Fitting a nanobody to a DUF6985 protein

This site asks a binder to handle charged and oily chemistry side by side. Acidic and basic side chains lie among aromatic rings, aliphatic patches and exposed backbone, so covering a nonpolar surface risks burying a charge without a partner. The target is a DUF6985 domain-containing protein from Rhodobacterales, possibly a single domain of it, and the binder is a nanobody. All structures and binding effects here are computed predictions, not measurements.

Target sequence: MNKTDALKVLMTAQKGFINKTVDEVGVPFLTGVSLPIRFFAEEIDLDLAADAIARFSRTSPSSRNLIQDHLFRAAQQSFEDCSCDFDSPQDQLDWESESTGRFNAAKVPTTSSEIWSLVKFNAIHIAPGGSAMHGQYVLKVSGECAWDGEHGVAVTFAGDGRLVGVGEA

Starting nanobody: QVKLQESGGGLVQPGGSLRLSCASSVPISDINVMGWYRQAPGKQRELVAGITMFDGTVYADSVKGRFTISRDDAKNTVFLQMNSLTTEDTAVYYCNARVREDGPRQDYWGQGTQVTVSS

Computed backbone of the complex, before any changes:
């Protein structure tokens, strides 16, 4: 999408504690998926945010392979580090207690491509990146994952469209 | 707003079976965790079974092997198959949906369905 289209999406935002757009933006690394934008109105300039969103929308879909590998490693590390679900799958897990919050010990992925069935992204959060980002905005594609119900998952892009990281939401 | 409607409760003899249903007003594929809780008279509400958006499941020890939670995304419905019922399973059963948002997590409850196991 171009900047004008991105600005139109931002103008659909419903006001609240955090603003959320009605219209959605296509996520290049997610085949056929579009997500709403979320933001704190006081943190962003809509014109600058529209530029960042437009650049994000034009990122290469080939970043999917790198994201897949990082998500797979994160899942593997989480299952290895926390044995409470697998060694003692015992007492009822409350999702609010997500340090112990794995429901299904049999869900350890064996191939990296399986990771896409273990995540569900639900929003793009845009915010200023601060000095660490040289004043650029950041876009976090965030959602849920099977291995960390407490923190979820995020894929972070810089305002120039560069993939910055994959980690906790 | 998530609205939940339970059905399938009733009176059954010990050793019998019931299947509870919980229909959701929104796609259950967007709901982080759905579950069944129960409350017997004079007792605290307790988790019976839960299912995540990734099909992870959890069961109370008292129902493991007898109860099965499942979901049908096309019907926006979560089920609880209850087999080998005993009088200790007598309670009001509540459907719960937990939704993660950018703000406070929200719990939504059905109005409950009575299950009575009596000879």

Numbering runs sequentially along each chain and follows no antibody scheme. Mutations are always in the binder, and each step is made from, and compared with, the best design so far.

At the start, the binder's CDR1 loop pairs D30 with target K120. In CDR2, F54 lies against target L118, V119, K120 and E144 through A146. CDR3 forms salt bridges from R98, R100 and D102 to target D94, E144 and R38, respectively.

The first step makes R98->V and R100->V in CDR3, and is predicted to diminish binding. Besides the two arginines' salt bridges, R100 supplies packing against target W95 and E144 and hydrogen bonds to the backbone of target G149 and E150. Valine is too short and nonpolar to do the same polar work, and the variant has no reliable docked position. The arginines stay.

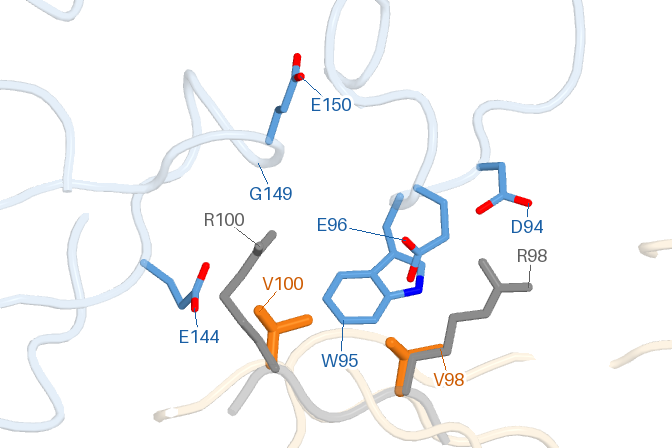
R98->V and R100->V, overlaid on the earlier pose near target D94, W95, E144, G149 and E150, with old side chains gray, new ones orange and target residues blue. Each close-up shows one of several predicted models, with close polar atoms joined by dashes; the description keeps to bonds found in a majority of the models.

Combining F54->S in CDR2 with D102->N in CDR3 is predicted to diminish binding. Serine gives up the broad ring resting on target L118, V119 and their neighbors, while asparagine removes the charge facing target R38. Either loss could explain why no convincing complex emerges, and neither mutation is kept.

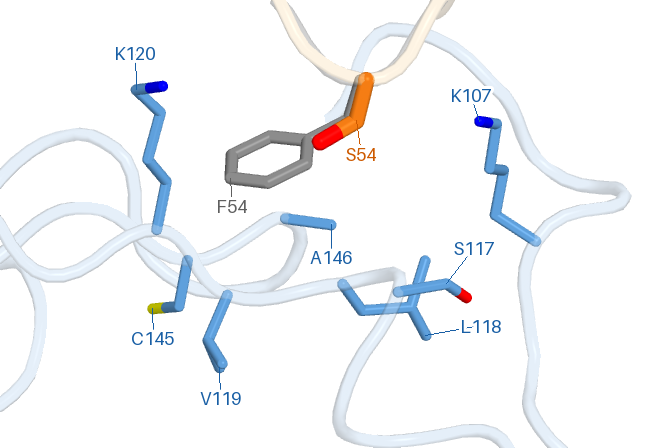
F54->S, overlaid on the earlier pose beside target L118, V119, K120, C145 and A146.

Next come D30->N in CDR1 and R105->K in CDR3, which together are predicted to boost binding. N30 only grazes target K120, giving up the salt bridge, while K105 trades arginine's packing on target W95 for a hydrogen bond to the target's G149 backbone. The nanobody shifts: its V58 moves from target Q92 onto W95, and its F54 leaves target K120. The benefit may come from this new seating as a whole. This becomes the best design so far.

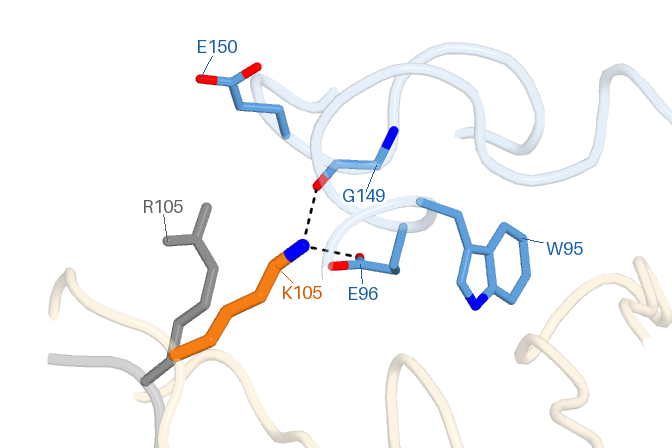
R105->K with target W95, E96, G149 and E150.

With R98->K and D102->I in CDR3, the prediction is diminished binding. In the shifted pose, R98 has no lasting partner and D102 rests against target I18. Isoleucine looks like a natural match for that neighbor, yet the variant cannot be placed with confidence. The contacts do not explain this, and both mutations are dropped.

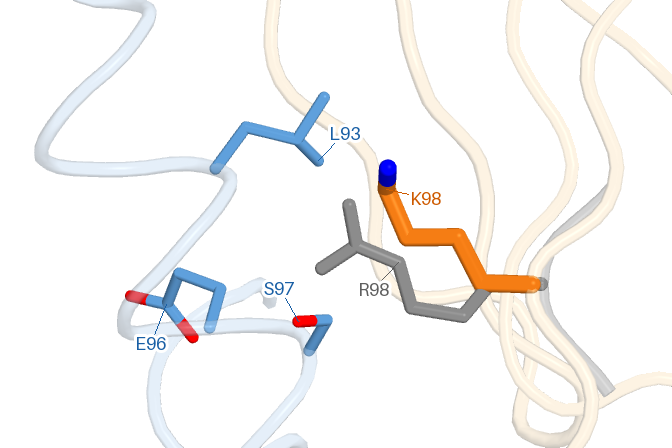
R98->K near target L93, E96 and S97.

The pair V33->A in CDR1 and K105->R in CDR3 is predicted to diminish binding. Position 33 swaps a glancing contact with target W95 for one with L93, and R105 merely brushes target D94 and E96 instead of bonding to G149. As the pose moves, binder L47 and F54 gain packing on target P89 and K120, but V58 leaves target W95 and R100 loses its packing on target E144 and its bond to E150. These losses seem to outweigh the gains, so the pair is set aside.

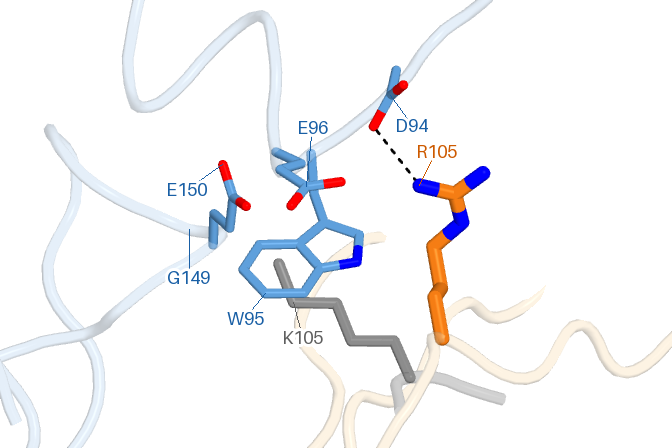
K105->R with target D94, W95, E96, G149 and E150.

Making F54->H and V58->T in CDR2 is predicted to diminish binding sharply. Both add polarity at packing positions, F54 on the target's L118 and V119 patch and V58 on target W95. Burying polar atoms without partners is costly, which may be why no dependable pose remains. Neither is retained.

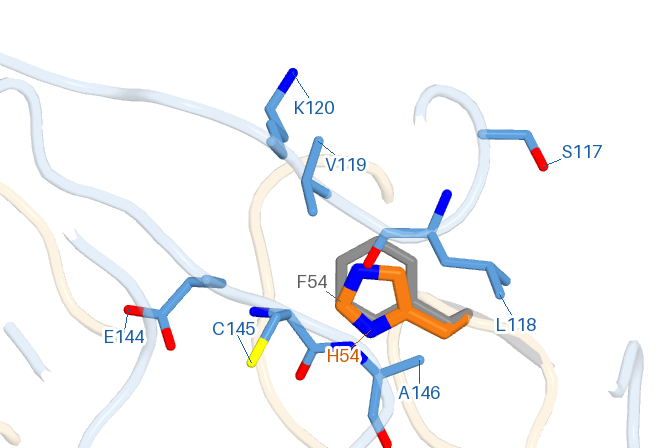
F54->H, overlaid on the earlier pose near target L118, V119, E144, C145 and A146.

For D102->V with K105->T, both in CDR3, the predicted result is greatly diminished binding. The old residues meet target I18 and the backbone of target G149. Threonine probably cannot span the distance lysine covers, though valine may share the blame. The docking is uncertain, and the pair is discarded.

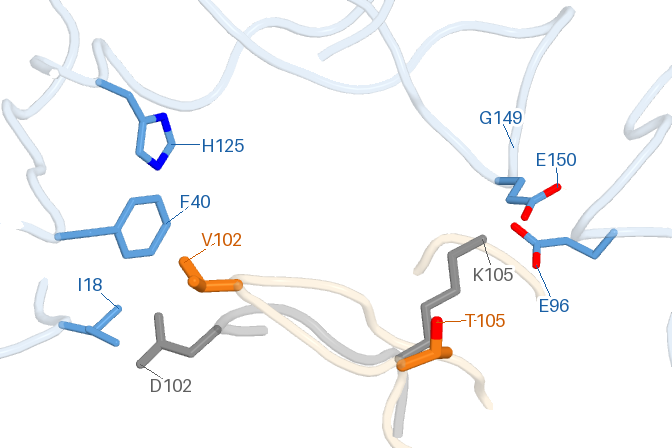
D102->V and K105->T, overlaid on the earlier pose near target I18, F40, G149 and E150.

Another CDR3 pair, R100->H and K105->R, is predicted to diminish binding steeply. Both old residues bond to the target's G149 backbone, and R100 also engages target E144 and E150. Histidine is shorter and mostly neutral, so it is unlikely to sustain that network. No trustworthy pose results, and the best design so far stands.

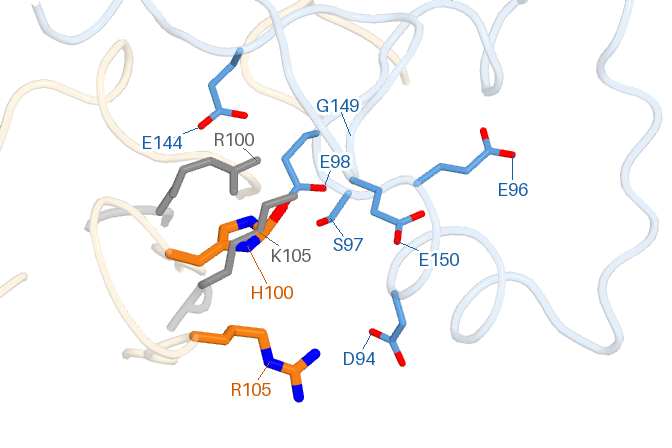
R100->H and K105->R near target E96, E144, G149 and E150.

In CDR2, F54->Y with T57->L is predicted to diminish binding greatly. Tyrosine adds a hydroxyl to the ring lying against target L118 and V119, where there may be no room or partner for it. T57 bonds to target N104 through its backbone, which leucine could in principle still do. With no settled pose the cause stays open, and both are dropped.

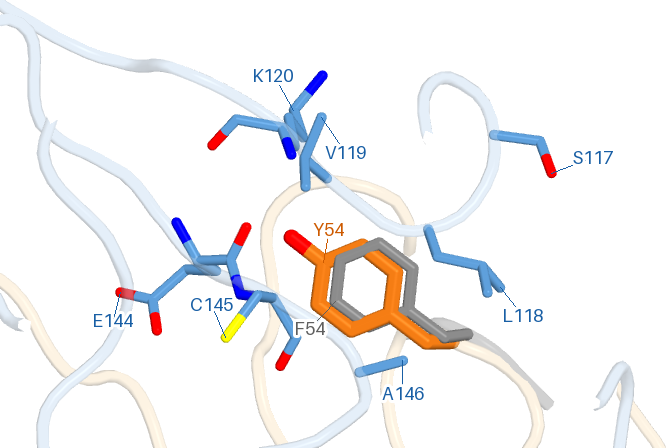
F54->Y, overlaid on the earlier pose beside target L118, V119, C145 and A146.

Pairing Y59->I in CDR2 with D102->P in CDR3 is predicted to diminish binding. Position 59 has no regular target contact before or after, and P102 loses the contact with target I18. The binder shifts, returning F54 to target K120 but separating V58 from target W95 and K105 from target G149. Proline's rigid backbone may reshape the loop. The variant is not kept.

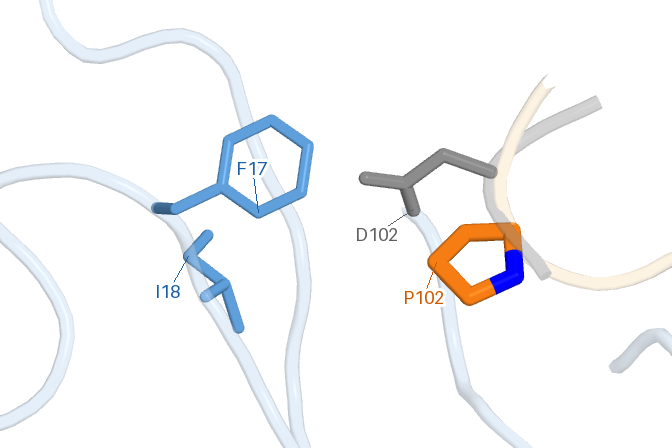
D102->P near target F17 and I18.

R98->E and Q106->Y in CDR3 bring a prediction of much diminished binding. Neither old residue holds a steady contact, so no lost bond explains the uncertain docking. One possibility is repulsion between the new glutamate and nearby target E96. Both are left behind.

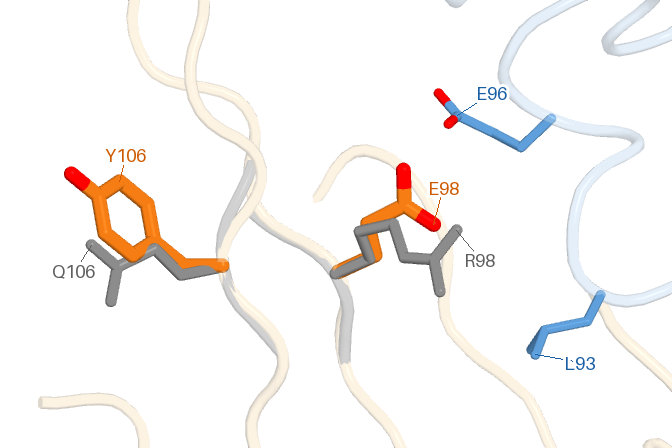
R98->E and Q106->Y, overlaid on the earlier pose near target L93 and E96.

N32->R in CDR1, together with M53->Y in CDR2, is predicted to diminish binding severely. N32 hydrogen-bonds to target E144, and M53 lies against target K120 and E144. Arginine suits an acid in principle, but two bulkier residues may crowd this spot. No credible pose is found, and the originals remain.

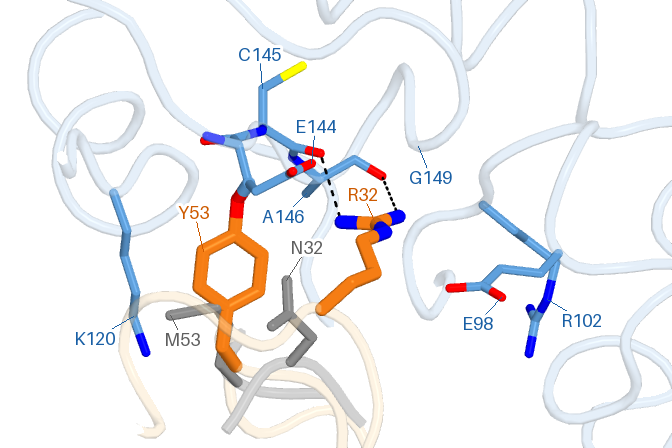
N32->R and M53->Y near target K120, E144, C145 and A146.

A triple change in CDR2, M53->Y, F54->W and G56->S, is predicted to diminish binding by a wide margin. It enlarges both residues that pack around target E144 and adds a side chain where glycine skims target N104 and A106. Crowding or lost loop flexibility could account for the unresolved docking. None is carried forward.

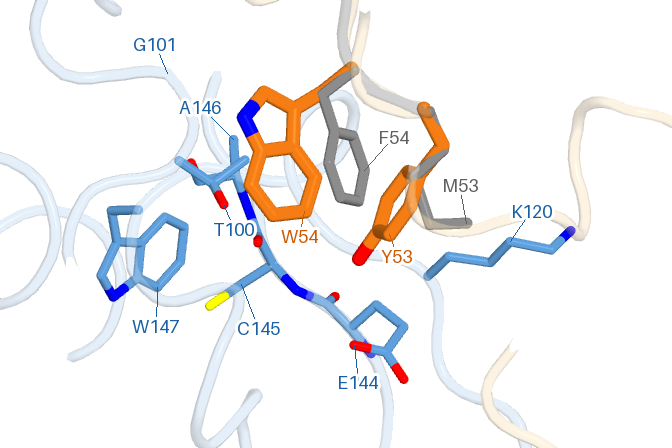
M53->Y and F54->W, overlaid on the earlier pose near target K120, E144, C145 and A146.

S29->D in CDR1, joined by R98->K and K105->R in CDR3, is predicted to boost binding. Where serine only grazes target K120, D29 forms a salt bridge and a backbone hydrogen bond. K98 finds the backbone of target E96, and R105 keeps the bond to target G149 while packing against G149 and E150. The pose adjusts so that binder N30 bonds to target K120 and binder N32 packs on target E144 and bonds to the C145 backbone, although R100 loses its packing on E144. Both CDR3 mutations appear earlier in losing combinations, so their value may depend on context, or D29 may carry them. All three enter the best design so far.

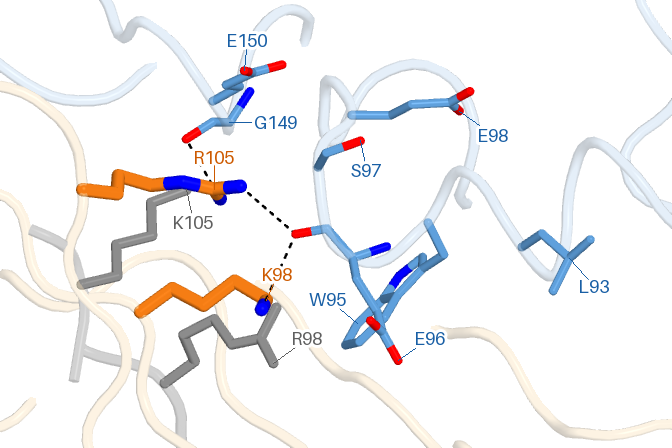
K105->R and R98->K with target W95, E96, G149 and E150.

D29->Y in CDR1 and D55->A in CDR2 are predicted to diminish binding heavily. They remove the salt bridges to target K120 and K107, respectively, and the variant finds no reliable position. Charge pairing with these lysines probably matters, though the two effects cannot be separated. The aspartates stay.

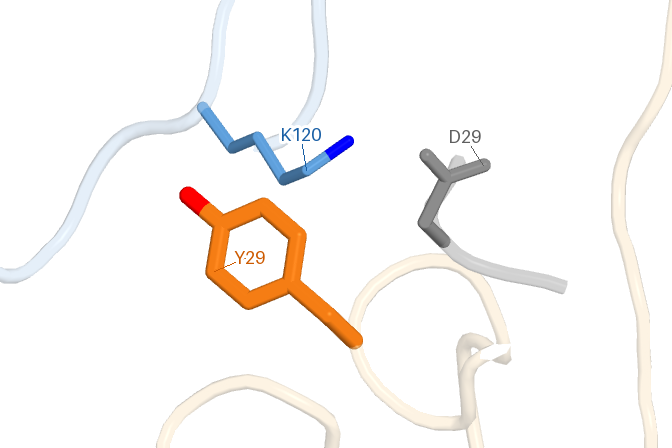
D29->Y beside target K120.

With T57->N in CDR2 and D102->L in CDR3, binding is predicted to get a boost. Position 57 just brushes target F103 either way. D102 by now only skirts target F17, R38 and H125, whereas L102 packs against target I18, R38, F40 and H125, making leucine the likelier contributor. Isoleucine and valine appear here in losing pairs, so oiliness is no guarantee; shape, pose or accompanying mutations may decide. Both mutations join the best design so far.

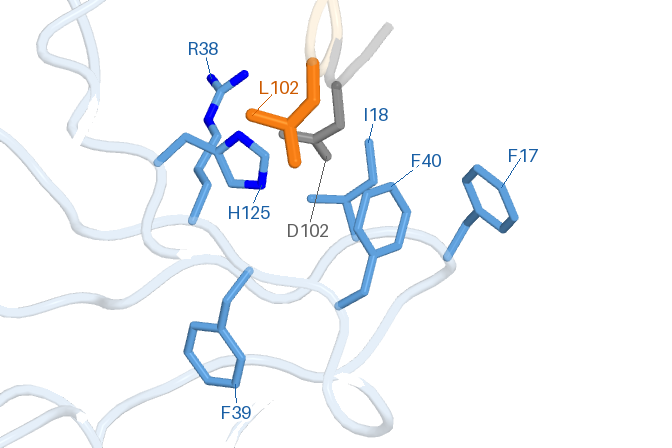
D102->L among target F17, I18, R38, F40 and H125.

Together, F54->L and Y59->H in CDR2 and K98->Y in CDR3 are predicted to diminish binding strongly. Leucine lacks the flat ring that covers target L118, V119 and E144 through A146, and tyrosine replaces a lysine now resting on target E96. Y59 has no persistent contact to lose. The complex is too uncertain to apportion blame, and all three are dropped.

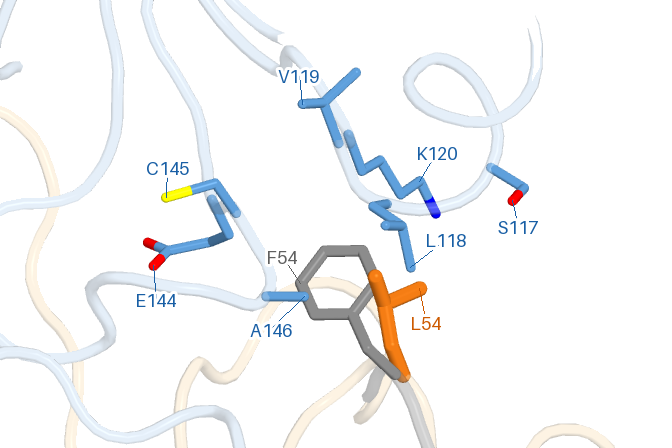
F54->L, overlaid on the earlier pose near target L118, V119, C145 and A146.

The combination of N57->T in CDR2 and G103->L in CDR3 is predicted to diminish binding drastically. T57 loses the faint contact with target F103, and L103 only grazes target E150, H151 and A169, where glycine brushes A169. Binder N32 trades its bond to target C145 for one to E144, L102 moves from target F40 to F17, and D55 loses its salt bridge to target K107. Replacing a flexible glycine may distort CDR3 and unsettle these contacts. Neither mutation is kept.

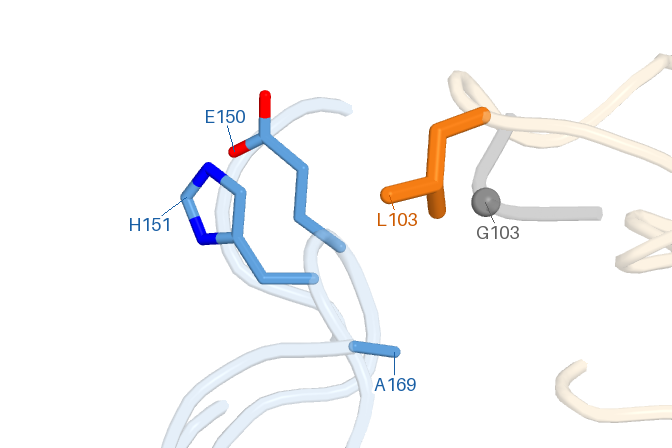
G103->L near target E150, H151 and A169.

The best design overall carries S29->D, D30->N, T57->N, R98->K and D102->L, with position 105 back to arginine. Its interface is modelled with confidence, and it is predicted to bind far better than the starting nanobody.

Final nanobody: QVKLQESGGGLVQPGGSLRLSCASSVPIDNINVMGWYRQAPGKQRELVAGITMFDGNVYADSVKGRFTISRDDAKNTVFLQMNSLTTEDTAVYYCNAKVRELGPRQDYWGQGTQVTVSS

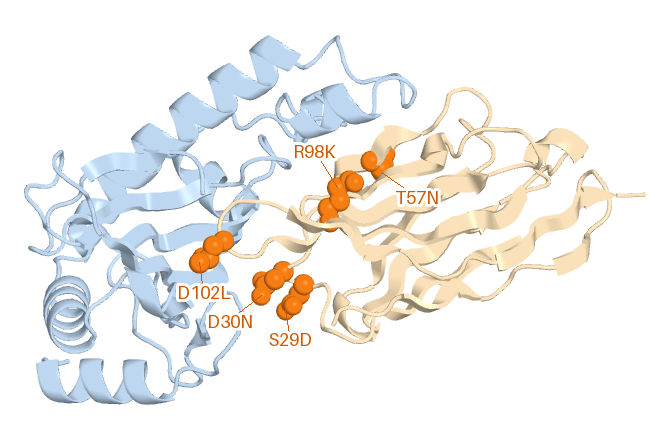
The whole final complex, with the target pale blue, the binder pale orange and side chains that differ from the start as orange spheres.

The predictions favor a nonpolar center in CDR2, with phenylalanine at binder position 54 on the target's L118 and V119 patch, flexible M53 beside it and V58 against target W95 and F103. Leucine at binder position 102 adds a second packing site among target I18, R38, F40 and H125. Around these, the favored charges complement the target: binder D29, helped by N30, meets target K120, and binder D55 meets target K107. Compact, polar N32 and long, basic R100 attend to target E144 and the neighboring backbone, while lysine or arginine at binder positions 98 and 105 suits the surface around target E96, G149 and E150.

The predictions disfavor replacing the binder's F54, shortening its R100, adding bulk at 32, 53 or 103, putting an acid at 98 or proline at 102, and stripping the acids from 29 and 55. Since every step changes several residues at once, these are preferences inferred from combinations, and a mutation's worth can depend on how the whole nanobody sits.